The target was sirohydrochlorin ferrochelatase, a bacterial enzyme that inserts iron during siroheme synthesis. Its binding site combined hydrophobic helix faces, loops with exposed backbone and a patch of positively charged side chains.

Target sequence: MNGEAPRIILLAHGSSDERWCRTFEALATPTLESVPGSRIAYMELAEPSLDTVISEGASEGVRQYTVVPMFLAAGRHLRKDVPAMIEGLQSQHEVSITLAPPIGENPELGKAIRDVVIHELDSHKQPA

The starting binder, a helical miniprotein of 94 residues: SITLKEALIFFFAMDAEEAQEFLDALENGEEYDFEAESLREFFNDPDVRKILRRLLKDDGGRVTTEDVREAYLDAPDSKAAQQFLFFLLLAAES

All structures and effects on binding described here were predicted by a computer model, and none was measured at the bench.

In the starting model, binder residues 9 to 13 lay against the target's loops, forming backbone hydrogen bonds with Leu72, Gly75 and His77. The binder's Asp15, Glu18 and Glu35 faced the target's basic patch of Arg76, Arg79 and Lys80, while its sixth helix met target residues including Trp20, Phe24 and Ile113. Each new design was made from the best so far, the incumbent, and compared with it.

The first design, Phe11Leu, was predicted to be tolerated, ranking about level with the start. In the binder's first helix, leucine gave up the ring's contact with target Trp20 but kept the backbone hydrogen bond to target Leu72, suggesting that the ring was dispensable. With no clear gain, the start remained the incumbent.

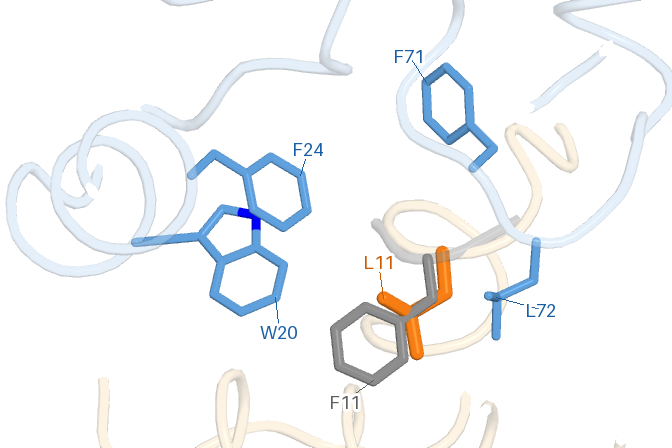
Phe11Leu beside target Trp20, Phe24, Phe71 and Leu72, with the old side chain gray, the new one orange and target residues blue. Dashes in these pictures mark polar contacts in a single prediction; the text goes by what most predictions agree on, which may be fewer bonds.

Phe12Trp, Glu35Asp and Lys79Leu together gave a poorer predicted binder and were dropped. Tryptophan reproduced phenylalanine's contacts, and the new leucine reached target Gly110, but the shorter aspartate lost the salt bridge to target Lys80. Binder Phe42 also left target Leu72. These losses may have outweighed the gain, though no mutation could be singled out.

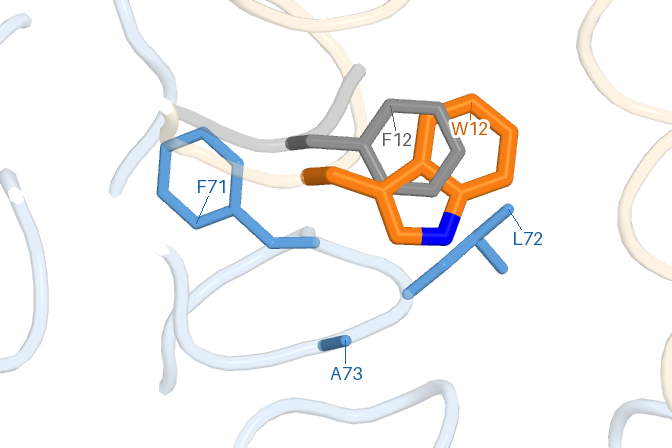
Phe12Trp with target Phe71, Leu72 and Ala73.

Leu90Ser, in the sixth helix, was neutral by the score, so the incumbent stood. Both side chains only grazed target Thr23, which may explain why a small polar residue could stand in for a hydrophobic one.

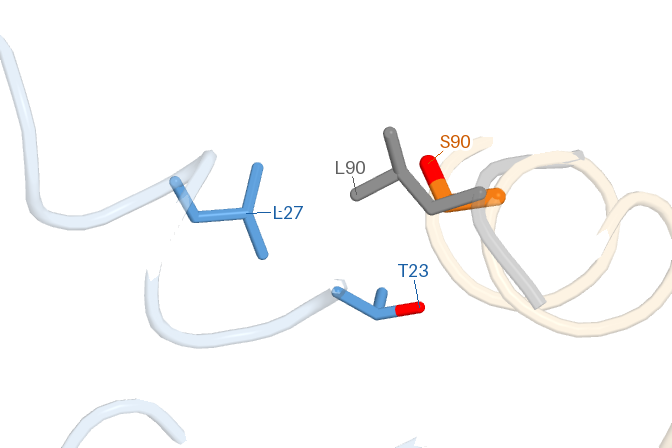
Leu90Ser with target Thr23 and Leu27.

The combination of Phe11Ile, Glu21Gln and Leu90Ile was disfavored by the calculation. Binder position 11 traded packing against target Trp20 for packing against Leu72, position 21 stayed peripheral, and Ile90 settled against target Thr23 and Leu27. The contacts offered no clear reason for the decline, a reminder that added packing need not improve a design.

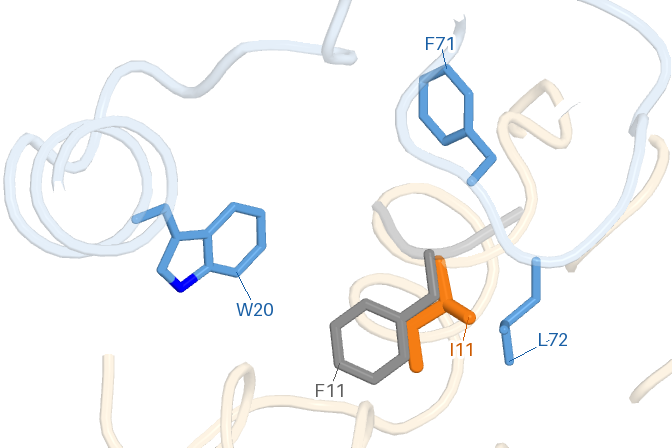
Phe11Ile with target Trp20, Phe71 and Leu72.

Phe11His with Glu35Asn was expected to reduce affinity. Histidine preserved the contacts with target Trp20 and Leu72, whereas the neutral asparagine surrendered its loop's salt bridges to target Arg76, Arg79 and Lys80. Lost charge pairing was the likelier cause, although the mutations were not tested apart. Neither was kept.

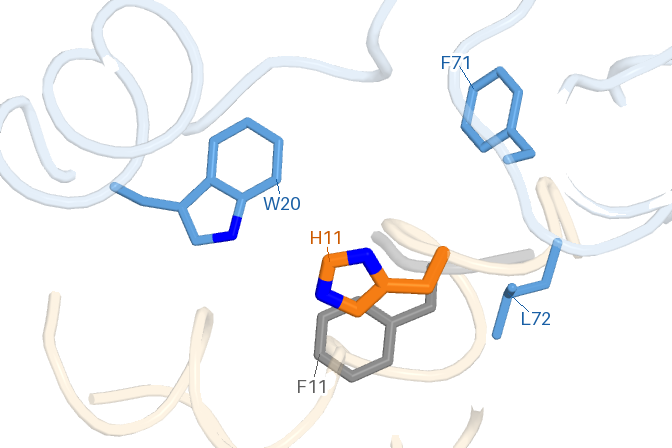
Phe11His with target Trp20, Phe71 and Leu72.

Ala91Met, made alone, was superior by the score and became the incumbent. From the sixth helix, alanine had reached only target Trp20, while methionine also lay against Thr23 and Phe24. Its long, flexible side chain probably filled space beside the aromatic rings that a methyl group had left empty.

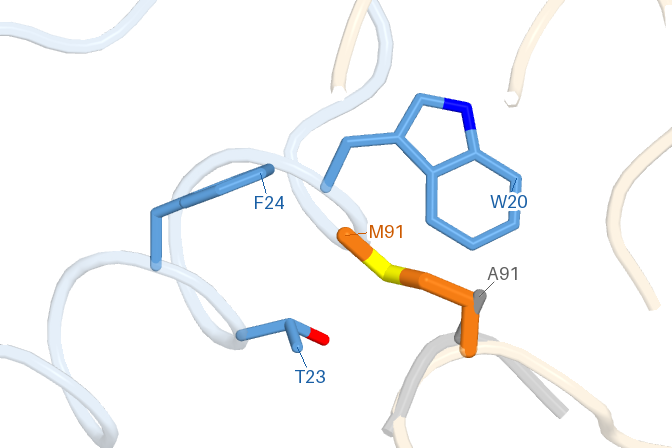
Ala91Met with target Trp20, Thr23 and Phe24.

Adding Ile9Leu, Phe10Trp and Leu90Gln was predicted to be severely damaging. Binder Leu9 drew back from target His13, and Gln90 lacked the packing against target Leu27 that leucine showed in the incumbent. Tryptophan kept phenylalanine's partners and added target Gly14. Looser packing at positions 9 and 90, or awkward bulk at 10, could have been responsible, and all three mutations were discarded.

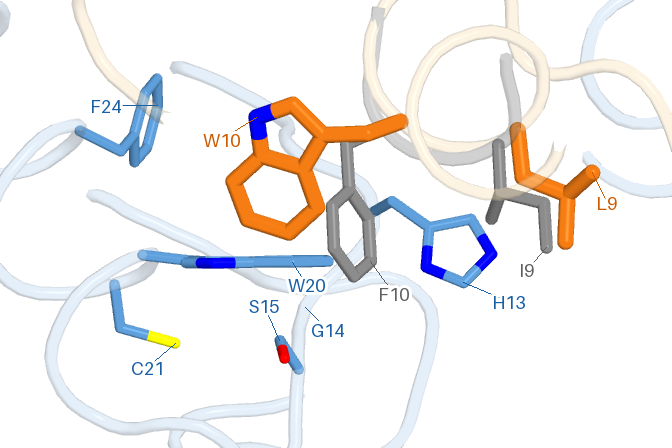
Phe10Trp and Ile9Leu with target His13, Gly14, Ser15, Trp20, Cys21 and Phe24.

A design carrying Phe12Leu, Glu18Pro and Glu35Thr was far inferior by the score. It could not be placed reliably on the target, so its contacts were unknown. It had removed two acids that paired with the basic patch, and proline, lacking an amide hydrogen, may also have disturbed the binder's second helix.

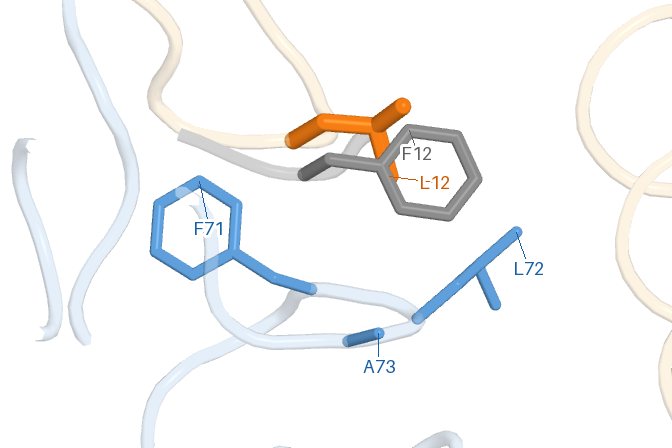
Phe12Leu, laid onto the earlier design's pose, with target Phe71, Leu72 and Ala73.

Glu18Lys with Tyr72Ile produced a much poorer predicted binder. The glutamate had bonded to the backbone of target Arg76 and paired with Arg79. Lysine held neither, and binder Asp15 lost its own salt bridge to Arg76, consistent with charge repulsion. In the fifth helix, position 72 shifted from target Val117 to Glu120. A new salt bridge from binder Arg69 to that glutamate did not rescue the design.

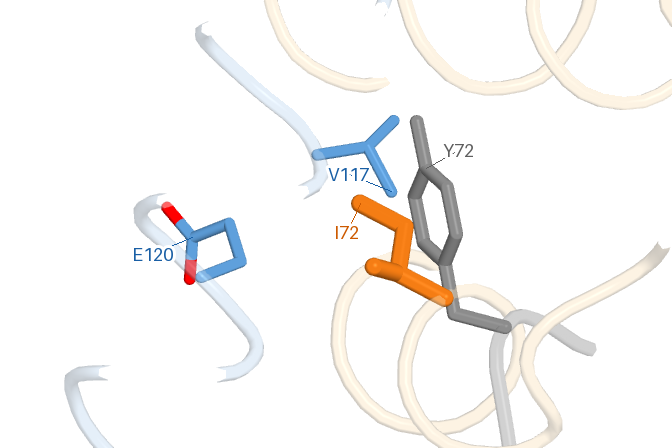
Tyr72Ile with target Val117 and Glu120.

Phe10Met and Ser94Gln were together expected to enhance affinity, and they joined Met91 in the incumbent. Methionine retained target Ser15, Trp20 and Phe24 as neighbors while exchanging His13 for Gly14. At the binder's C terminus, where serine had made no lasting contact, glutamine lay against target Arg19 and Trp20 and hydrogen-bonded to Thr23. Flexibility at one position or longer reach at the other could have supplied the gain.

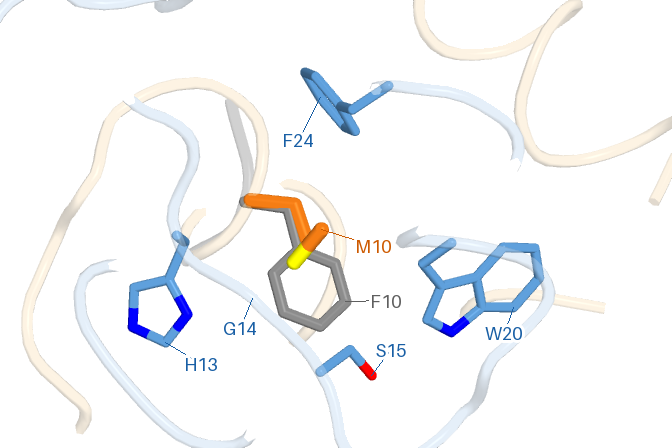
Phe10Met with target His13, Gly14, Ser15, Trp20 and Phe24.

Glu35His, Ala36Phe and Gln82Glu were strongly disfavored by the calculation. Histidine abandoned the salt bridges to target Arg76, Arg79 and Lys80, and phenylalanine merely touched Arg79 as alanine had. Binder Glu82 lost glutamine's hydrogen bond to target Arg114 and its packing there and against Val117, despite offering a complementary charge. The design seemed to loosen two separate parts of the interface.

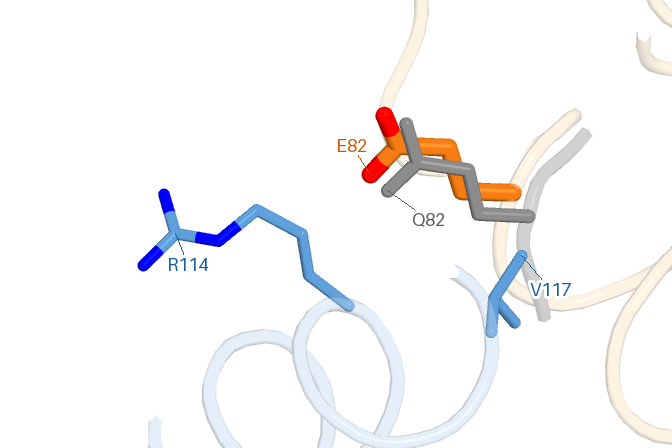
Gln82Glu with target Arg114 and Val117.

The single mutation Met91Leu was inferior by the score, so methionine stayed. Leucine touched the same target residues, Trp20, Thr23 and Phe24, but binder Phe87, one turn away, lost its contact with Phe24. Shape apparently mattered as well as hydrophobicity, with the unbranched chain better accommodating its neighbors.

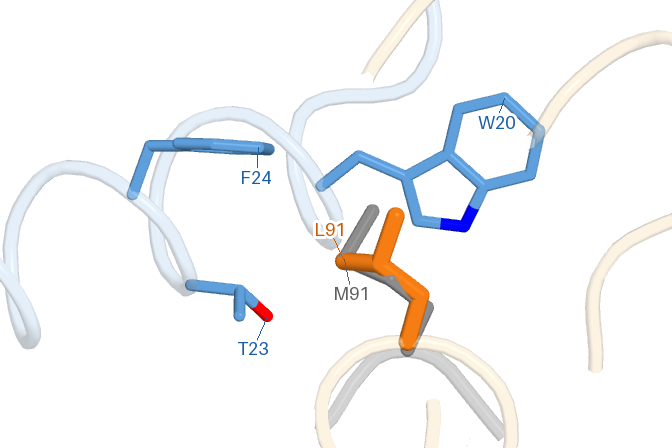
Met91Leu with target Trp20, Thr23 and Phe24.

Glu17Lys, Gln83Leu and Met91Lys were expected to reduce affinity sharply, and the model found no dependable binding arrangement. Each mutation was a plausible cause. Lys17 brought positive charge near target Arg76, Leu83 could not reproduce glutamine's hydrogen bond to the backbone of target Gly104, and Lys91 put a charge where methionine had met aromatic rings.

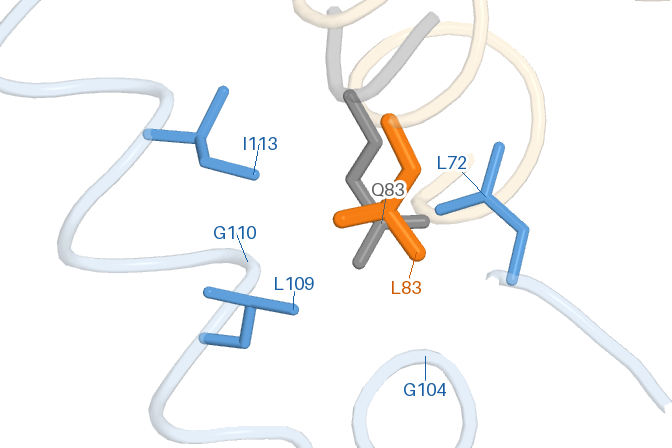
Gln83Leu with target Leu72, Gly104, Leu109, Gly110 and Ile113.

Leu52Ala with Asp77Lys was predicted to be damaging. Neither position held the target firmly before or after, although the aspartate had skimmed target Arg114. Elsewhere, binder Met10 lost target Gly14 and Ser15, and binder Ala13 lost target Met43. An indirect effect through the binder's fold was possible, but the contacts did not establish one.

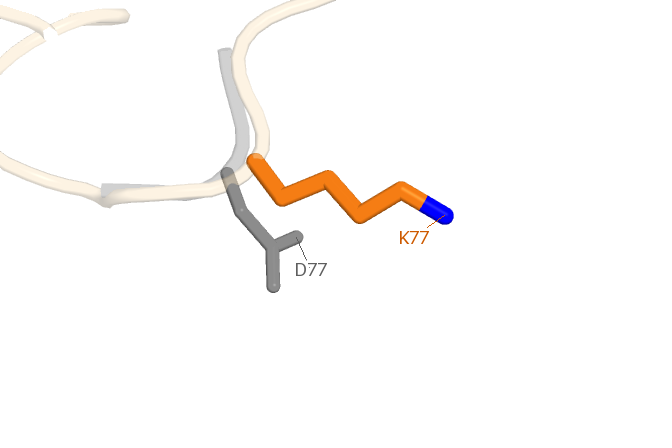
Asp77Lys, with no target residue close enough to be drawn.

Met14Gln, Phe87Ala and Met91Leu made a far poorer predicted binder. Position 14 remained marginal, but shrinking binder Phe87 removed its packing against target Phe24 and Leu72, and Leu91 also fell short of Phe24. Because Met91Leu alone had cost less, the other mutations probably added to the harm, most plausibly through the missing ring.

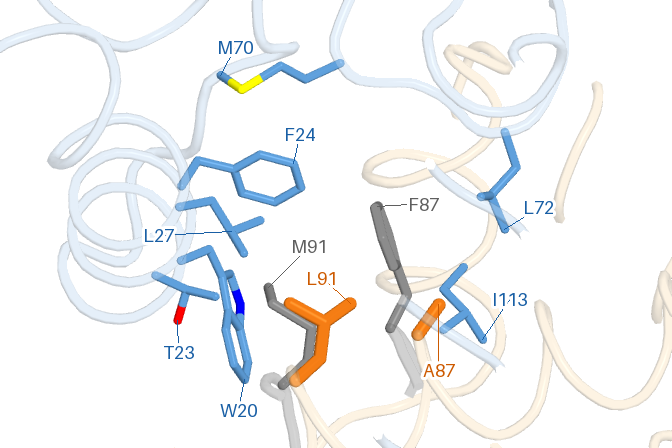
Met91Leu and Phe87Ala with target Trp20, Thr23, Phe24, Leu27, Met70, Leu72 and Ile113.

Ala36Gly, Ala71Leu and Leu90Met were favored by the calculation, and all entered the incumbent. Binder Met90 rested against target Thr23, which leucine had only brushed. Gly36 eased away from target Arg79, and position 71 stayed outside the interface. Binder Glu17 also gained a salt bridge to target Arg76, and binder Ser38 a hydrogen bond to target Glu105. Closer packing or a more flexible loop may have helped, but the credit could not be divided.

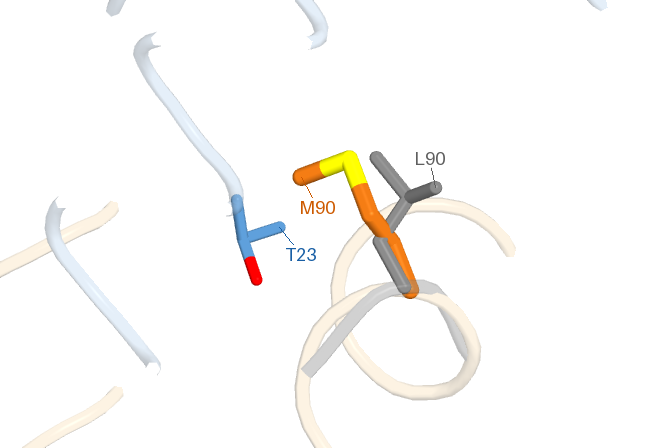
Leu90Met with target Thr23.

Asp15Tyr, Glu18Asp and Phe86Leu were predicted to be highly damaging, leaving the binder's placement uncertain. In the incumbent, the two acids had between them engaged target Arg76 and Arg79, and Phe86 had covered target Ile113 and Val116. Removing one charge, shortening the other acid and trimming the ring may have weakened both regions at once.

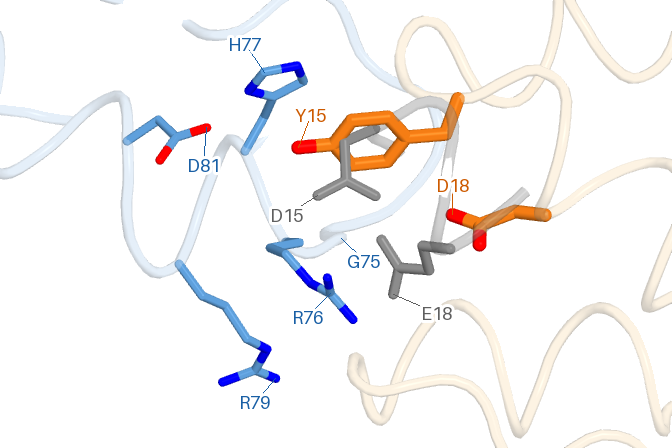
Asp15Tyr and Glu18Asp with target Gly75, Arg76, His77, Arg79 and Asp81.

Ile2Met, Lys79Thr and Ala92Val were predicted to be advantageous and were kept. Near the binder's N terminus, methionine touched target Trp20 as isoleucine had. In the sixth helix, Thr79 made only a glancing approach to target Gly110, and position 92 remained without a steady partner. These small differences did not explain the improvement.

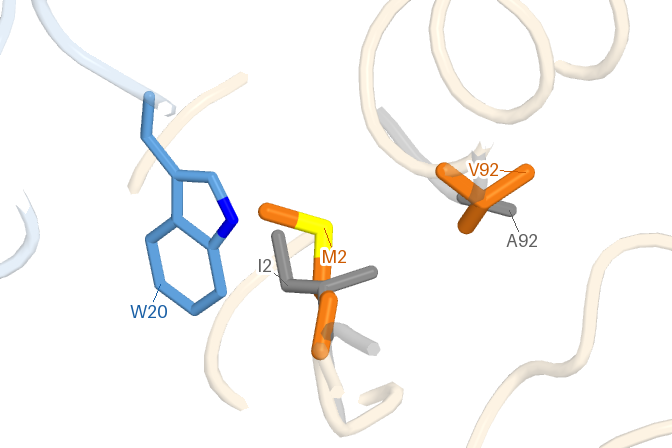
Ile2Met and Ala92Val with target Trp20.

That design was the best overall, far superior to the start by the score and with a confidently predicted interface. It carried Ile2Met, Phe10Met, Ala36Gly, Ala71Leu, Lys79Thr, Leu90Met, Ala91Met, Ala92Val and Ser94Gln.

Final sequence: SMTLKEALIMFFAMDAEEAQEFLDALENGEEYDFEGESLREFFNDPDVRKILRRLLKDDGGRVTTEDVRELYLDAPDSTAAQQFLFFLLMMVEQ

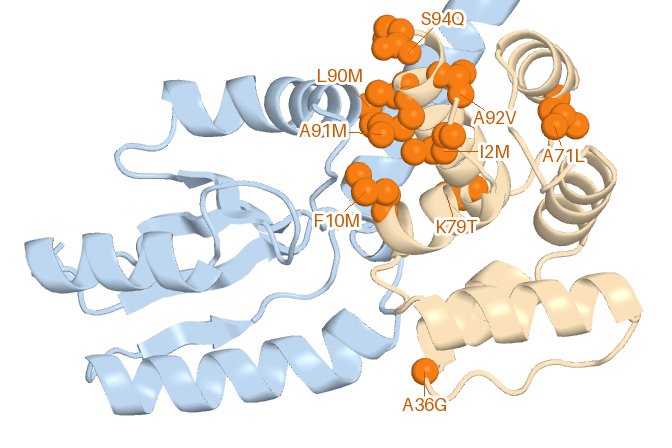
The whole final complex, with the target pale blue, the binder pale orange and side chains that differ from the start shown as orange spheres.

For this target, the predictions favored a binder that fitted hydrophobic side chains closely around the target's Trp20, Thr23 and Phe24. The clearest case was methionine at binder position 91, preferred to both alanine and leucine in single mutations. Methionines at 2, 10 and 90 and glutamine at 94 suited the same region, though each won only as part of a group. The favored designs also kept binder residues 11 to 13 hydrogen-bonded to the target's backbone, aromatic rings at 12, 86 and 87 against its nonpolar surface, and Gln83 bonded to target Gly104. Opposite the target's Arg76, Arg79 and Lys80, they retained the acids Asp15, Glu18 and Glu35.

The predictions argued against neutralizing, shortening or reversing those acids, shrinking binder Phe87 or placing a charge at 91, although these warnings all came from combined mutations. There was more latitude at binder positions 11 and 90, where leucine and serine, respectively, were tolerated.